The site on bacterial Ribonuclease 3 posed a problem of mixed chemistry: aromatic and aliphatic side chains lay among charged ones, across helices and a nearby loop. A binder had to cover the greasy patches while leaving the polar groups with either a partner or access to water.

Target sequence: MIPKQIPLRNEEIFKLAMRHRSAAPTNPVADSYERLEFFGDSVLGLVVAQYLYEHHPTWDQGMLSKAKSSVVKEEPLADVALKLGLQEFIELSPSEEATGGRMRPSILADTVEAIIGGIYLESGLEVARWFVLEQLHPYIMRISGGDVSPDDFKSKLQEVAQAIWRKSPSYRVAKESGFAHERRFHVQVIFDEEVIGEGSGRSKKEAEQDAARDALAVIDRYRRDRERGREAKEDPYL

Starting minibinder, 74 residues: MTLYEAIARLGAIATEYRHVMNQSEESPEDVKRRFRGLLREFMDYVRNEIRDQFSDEDMEFIEEQYNLFMEEMA

Predicted starting complex, target first:
């Protein structure tokens, strides 16, 4: 019985989406989920990319690309498979079963993509779009809500600086300008007693995010300069 | 309109609700009221204008999904 959350009526499409190649030894091309998965990957990517494009008009291509990748990768898809109970329906060979294939994240994720492909083939783009967005909304909201935002530059800068140098940047308001309804804040981000980025915004928080974005453009140079200095000392023949 | 197309329309409203609740500075209660209104408006259309396109079983499924979305926005 097809799970109620899956908008498919064609049981043969569902069974095909659930069949790992190990259970289709004679003709895995025709009889496994792999072709549906291939097609479903494109449908999934289109739907998520379109959502992000439409709902985040200020995100540049890099932000959009990173957000899409974080939503459509293996772990979120495997989580969706488990939530839908798809592990109960996956067809595997006895040997694949014995080695843990039923709970393997890559197989779980593949079945979700195959299901998406099947939904598109049966009912078209609008039904596939709803299914994708319904199942992935927790991951999309985390990206959109700032939990793991591609434009949360303060958090990104903090993580990079802490991971590489065991130090944290600090921020200071360098200037406030403008009348109350046009107030602008100019913020500097300080690292190792140097200003490494500057930004502005209509609030202190917005200006700090802009300063962090600016600083991230140079953070790789600070990393490389320190590594080169260390390597030169340790290898006198360079 | 097919069963799954009707469900997709309800789902599209829920998708926008989640986005607006996540991003908007609007009062949560104002957002909830607005989107519950959109759900009711679509269901009024289903019940009054296109009801004969659905079997009783399909209509029960549509009503069930509508109620789940209304509960999310309660």
């Amino acid at each position: 019985m097809i799970p109620k959350q899956i908008p498919l009526r064609n049981e043969e499409i569902f069974k095909l989406a659930m069949r790992h190649r190990s259970a289709a030894p004679t003709n895995p091309v025709a009889d496994s989920y792999e072709r549906l998965e291939f097609f479903g990957d494109s449908v999934l990517g289109l739907v998520v990319a379109q959502y992000l494009y439409e709902h985040h008009p200020t995100w540049d291509q890099g932000m959009l690309s990173k957000a899409k990748s974080s939503v459509v990768k293996e772990e979120p898809l495997a989580d969706v498979a488990l939530k839908l109970g798809l592990q109960e329906f996956i067809e595997l060979s006895p040997s694949e079963e014995a080695t843990g294939g039923r709970m393997r994240p890559s197989i779980l994720a593949d079945t979700v993509e195959a299901i998406i492909g099947g939904i598109y083939l049966e009912s078209g783009l609008e039904v596939a779009r709803w299914f994708v967005l319904e199942q992935l909304h927790p991951y999309i909201m985390r990206i959109s809500g700032g939990d793991v935002s591609p434009d949360d530059f303060k958090s990104k800068l903090q993580e990079v600086a802490q991971a590489i140098w065991r130090k944290s940047p600090s921020y200071r308001v360098a200037k406030e300008s403008g009348f109350a309804h046009e107030r602008r804040f100019h913020v500097q981000v300080i690292f190792d007693e140097e200003v490494i980025g500057e930004g502005s915004g209509r609030s202190k928080k917005e200006a700090e995010q802009d300063a962090a974005r600016d600083a991230l453009a140079v953070i790789d140079r600070y990393r490389r300069d320190r590594e080169r200095g260390r390597e030169a000392k340790e290898d006198p023949y360079l | 309109m097919t069963l799954y197309e009707a469900i997709a329309r309800l789902g599209a409203i829920a998708t926008e609700y989640r986005h607006v609740m996540n991003q908007s500075e609007e009062s949560p209660e104002d957002v909830k009221r607005r989107f519950r209104g959109l759900l009711r408006e679509f269901m009024d259309y289903v019940r009054n204008e296109i009801r004969d396109q659905f079997s009783d079983e399909d209509m029960e499924f549509i009503e069930e999904q509508y109620n789940l979305f209304m509960e999310e926005m309660a």

All structures and changes in binding described here came from computation, not measurement. At the start, the binder's first helix made most of the contacts, while its third reached the target's N-terminal loop.

## Step 1: Positions 58 and 61

With D58L/F61I, affinity was predicted to fall. On binder helix 3, Asp58 had formed a salt bridge with target Arg9, and Phe61 had grazed target Lys4. The variant could not be placed reliably. Losing the charge pair was a plausible cause, but the two mutations' effects could not be separated. The starting sequence remained the working design.

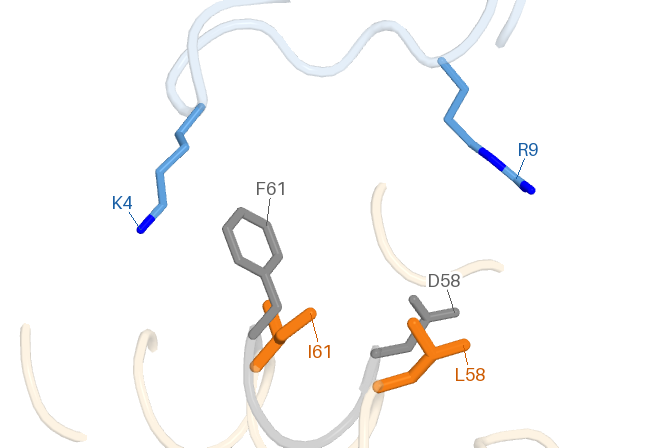
D58L/F61I near target Lys4 and Arg9, with old side chains gray, new ones orange and target residues blue. Dashes in these pictures mark polar contacts in a single prediction; the discussion ignores those that don't recur across predictions.

## Step 2: Position 61

In the F61M variant, the modelled hold on the target was much stronger. Where Phe61 had brushed target Lys4, Met61 brushed target Arg9. Such faint contacts did not explain the gain, though a flexible methionine may have settled more easily than a rigid ring. F61M was carried forward.

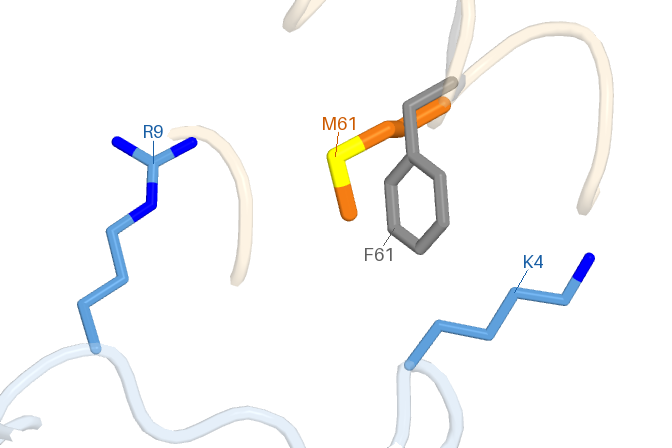
F61M beside target Lys4 and Arg9.

## Step 3: Position 18

Calculations indicated that R18M strongly disfavored complex formation. From helix 1, Arg18 had paired with target Glu134 and rested against target His137; with methionine, no convincing arrangement emerged. Methionine is long but neutral, which suggested that the charge mattered. Arg18 stayed.

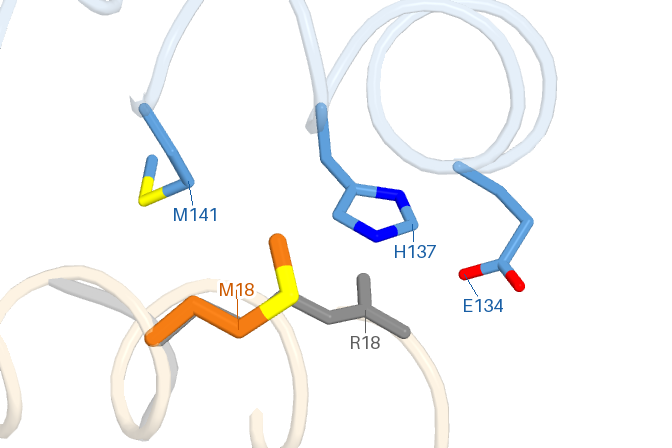
R18M laid onto the earlier design's pose, with target Glu134, His137 and Met141.

## Step 4: Position 15

Predicted binding for T15A was weaker than for the working design. Thr15, on helix 1, had leaned against target Tyr51, whereas alanine only skimmed target Leu133. Threonine's branched side chain probably filled space beside the ring that a lone methyl could not, and it was retained.

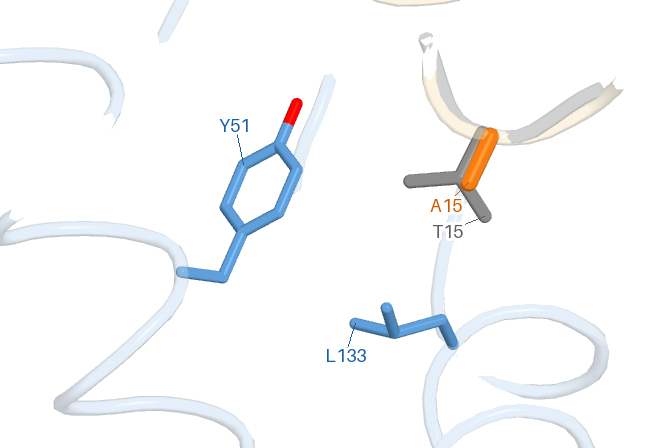
T15A with target Tyr51 and Leu133.

## Step 5: Position 4

With Y4F, computed affinity held roughly steady. The binder shifted, but phenylalanine, early in helix 1, met the same target residues as tyrosine had: Pro7, Leu8, Arg9 and Val127. The hydroxyl therefore seemed dispensable. The working design kept Tyr4.

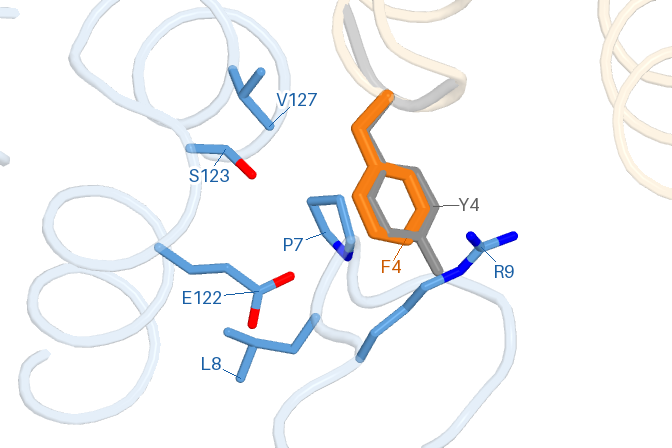
Y4F among target Pro7, Leu8, Arg9 and Val127, with the old binder laid onto the new pose.

## Step 6: Position 19

In the H19L variant, the predicted grip was far weaker. Both side chains lay against target His55 from helix 1, although the binder moved. That contact alone did not explain the loss; perhaps a flat ring suited the target's imidazole better than a branched aliphatic group. His19 stayed.

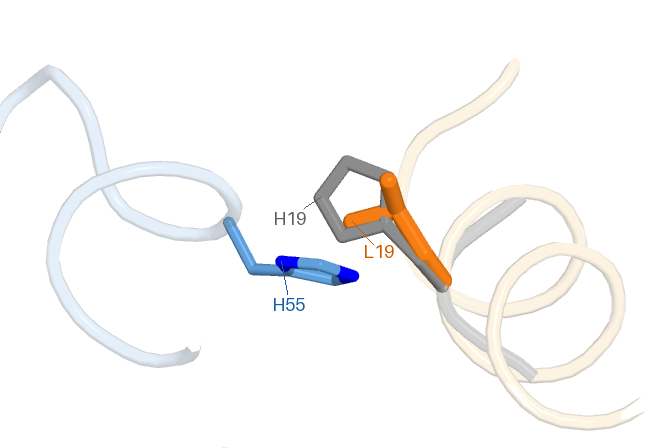
H19L beside target His55, with the old binder superimposed on the new pose.

## Step 7: Position 8

By calculation, A8G made complex formation much less favorable. Ala8, on helix 1, had nestled against target Val127 and Trp130, and glycine kept only a glancing contact with Trp130. Removing the methyl likely cost hydrophobic packing and may also have loosened the helix. The mutation was dropped.

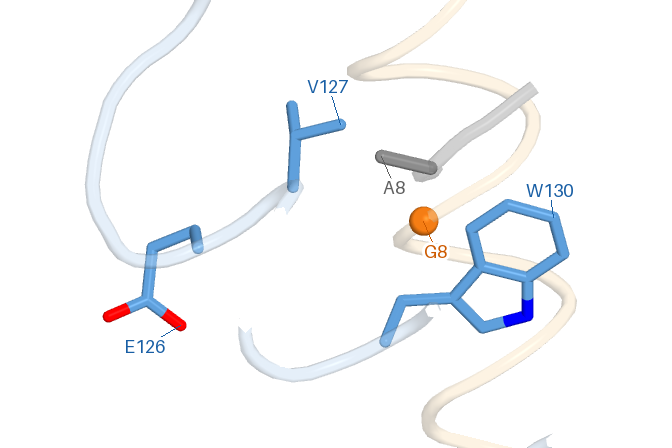
A8G with target Glu126, Val127 and Trp130.

## Step 8: Position 4 again

Modelled binding strength for Y4V was far below that of the working design. Tyr4 had spanned target Pro7, Leu8, Arg9 and Val127, but the valine variant had no dependable placement. Taken with Y4F, this suggested that the patch needed a ring's reach, beyond mere hydrophobicity. Tyr4 remained.

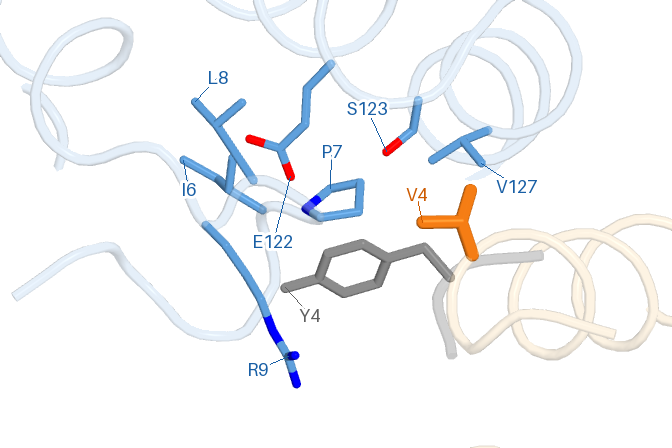
Y4V laid onto the earlier pose, with target residues including Pro7, Leu8, Arg9 and Val127.

## Step 9: Position 69

With F69Y, affinity was predicted to rise sharply. Phe69, on helix 3, had lain against target Glu134. Tyrosine preserved that contact and added hydrogen bonds to target Trp130 and Glu134. A hydroxyl can accept from an indole NH while donating to a carboxylate, which probably accounted for the gain. F69Y joined F61M in the working design.

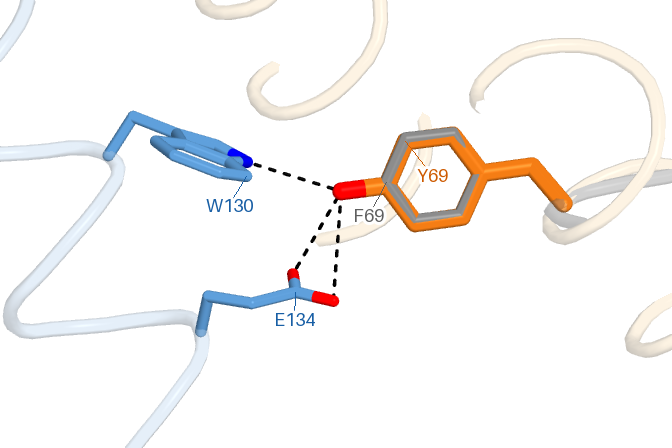
F69Y with target Trp130 and Glu134, the old binder laid onto the new pose.

## Step 10: Position 11

In the G11L variant, the computed hold was much weaker. Gly11, midway along helix 1, had just reached target Trp130, and with leucine the binder's placement became uncertain. The helix probably passed too close to the target to admit a bulky side chain. Glycine was kept.

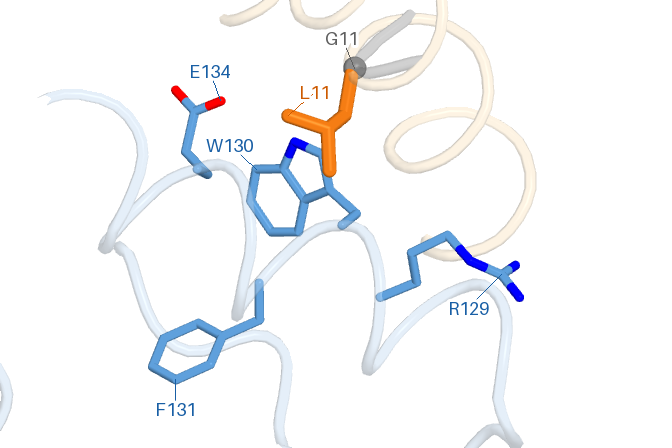
G11L laid onto the earlier pose, near target Arg129, Trp130, Phe131 and Glu134.

## Step 11: Positions 3 and 24

Calculations indicated that L3A/S24G favored complex formation. Binder residue 3, on helix 1, grazed target Arg9 both before and after, and loop residue 24 made no lasting target contact in either form. The contacts offered no explanation, and neither mutation could be credited alone. Both were carried forward.

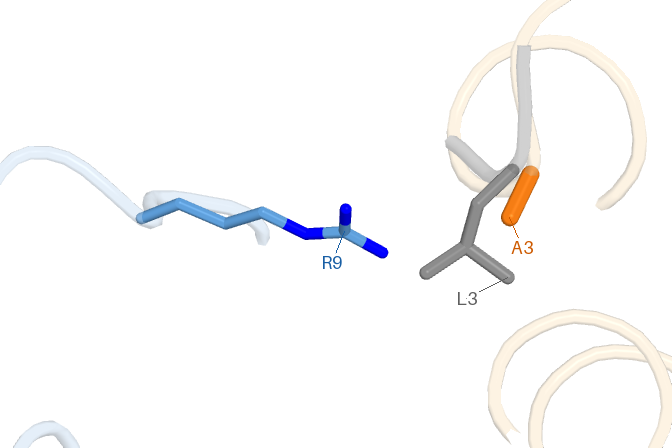
L3A beside target Arg9.

## Step 12: Positions 18 and 19

Predicted binding for R18Y/H19F was weaker than for the working design. Tyr18 still met target His137 but lacked arginine's salt bridge to target Glu134. Phe19 kept histidine's contact with target His55 and also reached target Arg202. The lost charge pair may have outweighed the added packing, though neither effect was isolated. The pair was discarded.

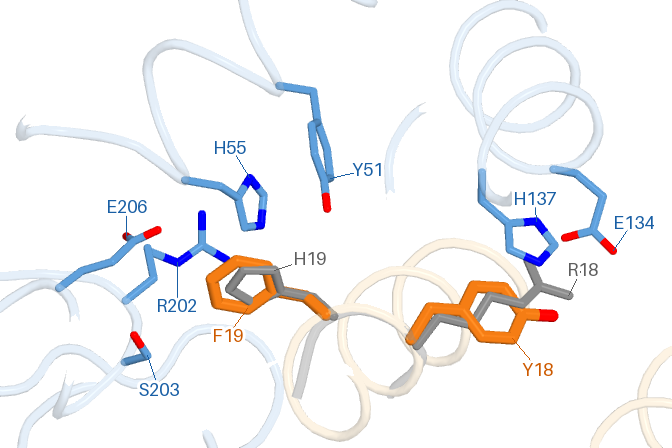
R18Y/H19F near target His55, Glu134, His137 and Arg202, with the old binder laid onto the new pose.

## Step 13: Position 69 again

With Y69G, modelled affinity fell steeply. Glycine had no persistent contact with the target, giving up the hydrogen bonds to its Trp130 and Glu134 along with the ring's packing on Glu134. This supported the reading of Tyr69 as an anchor for helix 3, and it stayed.

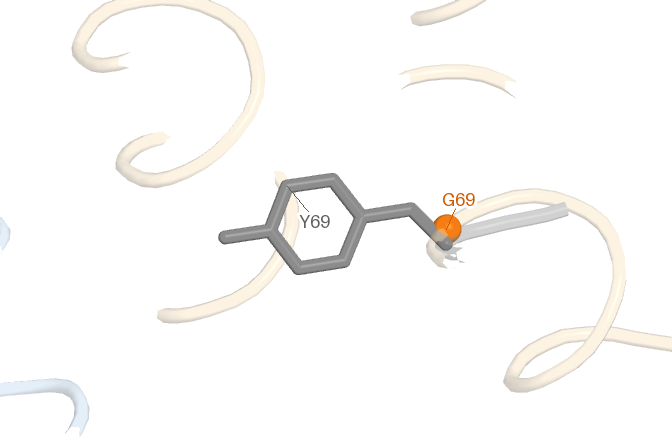
Y69G with the old binder laid onto the new pose and no target residue close enough to draw.

## Step 14: Position 8 again

In the A8M variant, the predicted hold was far weaker. Ala8 had sat against target Trp130; methionine instead met target Glu126 and Val127, while binder Tyr4 lost contact with target Leu8 and Arg9. The longer side chain may have wedged this end of helix 1 away. Since glycine had also fared badly, a methyl seemed the best fit, and Ala8 remained.

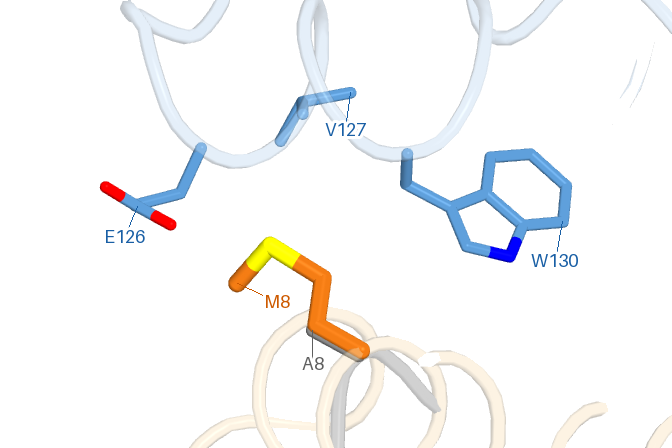
A8M with target Glu126, Val127 and Trp130, the old binder superimposed on the new pose.

## Step 15: Position 18 again

By calculation, R18V strongly disfavored the complex. Valine kept the contact with target His137 but lost the salt bridge to target Glu134. The binder also shifted, and its Asn22 lost a hydrogen bond to the backbone of target Met141. Every variant lacking Arg18 had fared worse, pointing to its charge and reach, so arginine was retained.

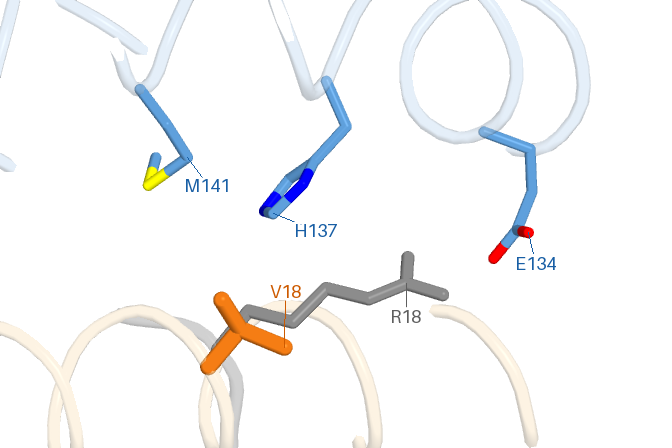
R18V with target Glu134, His137 and Met141.

## The resulting design

The best design carried L3A/S24G/F61M/F69Y. It was predicted to bind far better than the start, through a confidently modelled interface.

Final sequence: MTAYEAIARLGAIATEYRHVMNQGEESPEDVKRRFRGLLREFMDYVRNEIRDQFSDEDMEMIEEQYNLYMEEMA

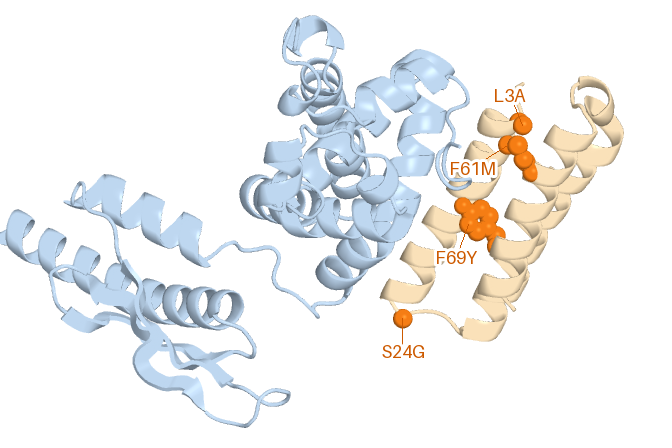
The whole final complex, with the target pale blue, the binder pale orange and side chains that differ from the start as orange spheres.

Along binder helix 1, the predictions favored an aromatic ring at position 4 against the target's N-terminal loop and Val127, small Ala8 and Gly11 near target Trp130, and Thr15 on target Tyr51. They also favored long, positive Arg18 opposite target Glu134, and His19 against target His55. Binder Ile7, Glu16 and Asn22 contacted target Trp130, His55 and Met141, respectively, but were never varied.

On helix 3, they favored methionine over phenylalanine at 61, and a tyrosine at 69 that could hydrogen-bond to target Trp130 and Glu134. Support for binder Asp58, opposite target Arg9, and for binder Ala3 and Gly24 came only from paired mutations. The changes to avoid, by these predictions, were adding bulk at 8 or 11, trimming 8 or 15, removing the ring at 4, 19 or 69, and neutralizing 18.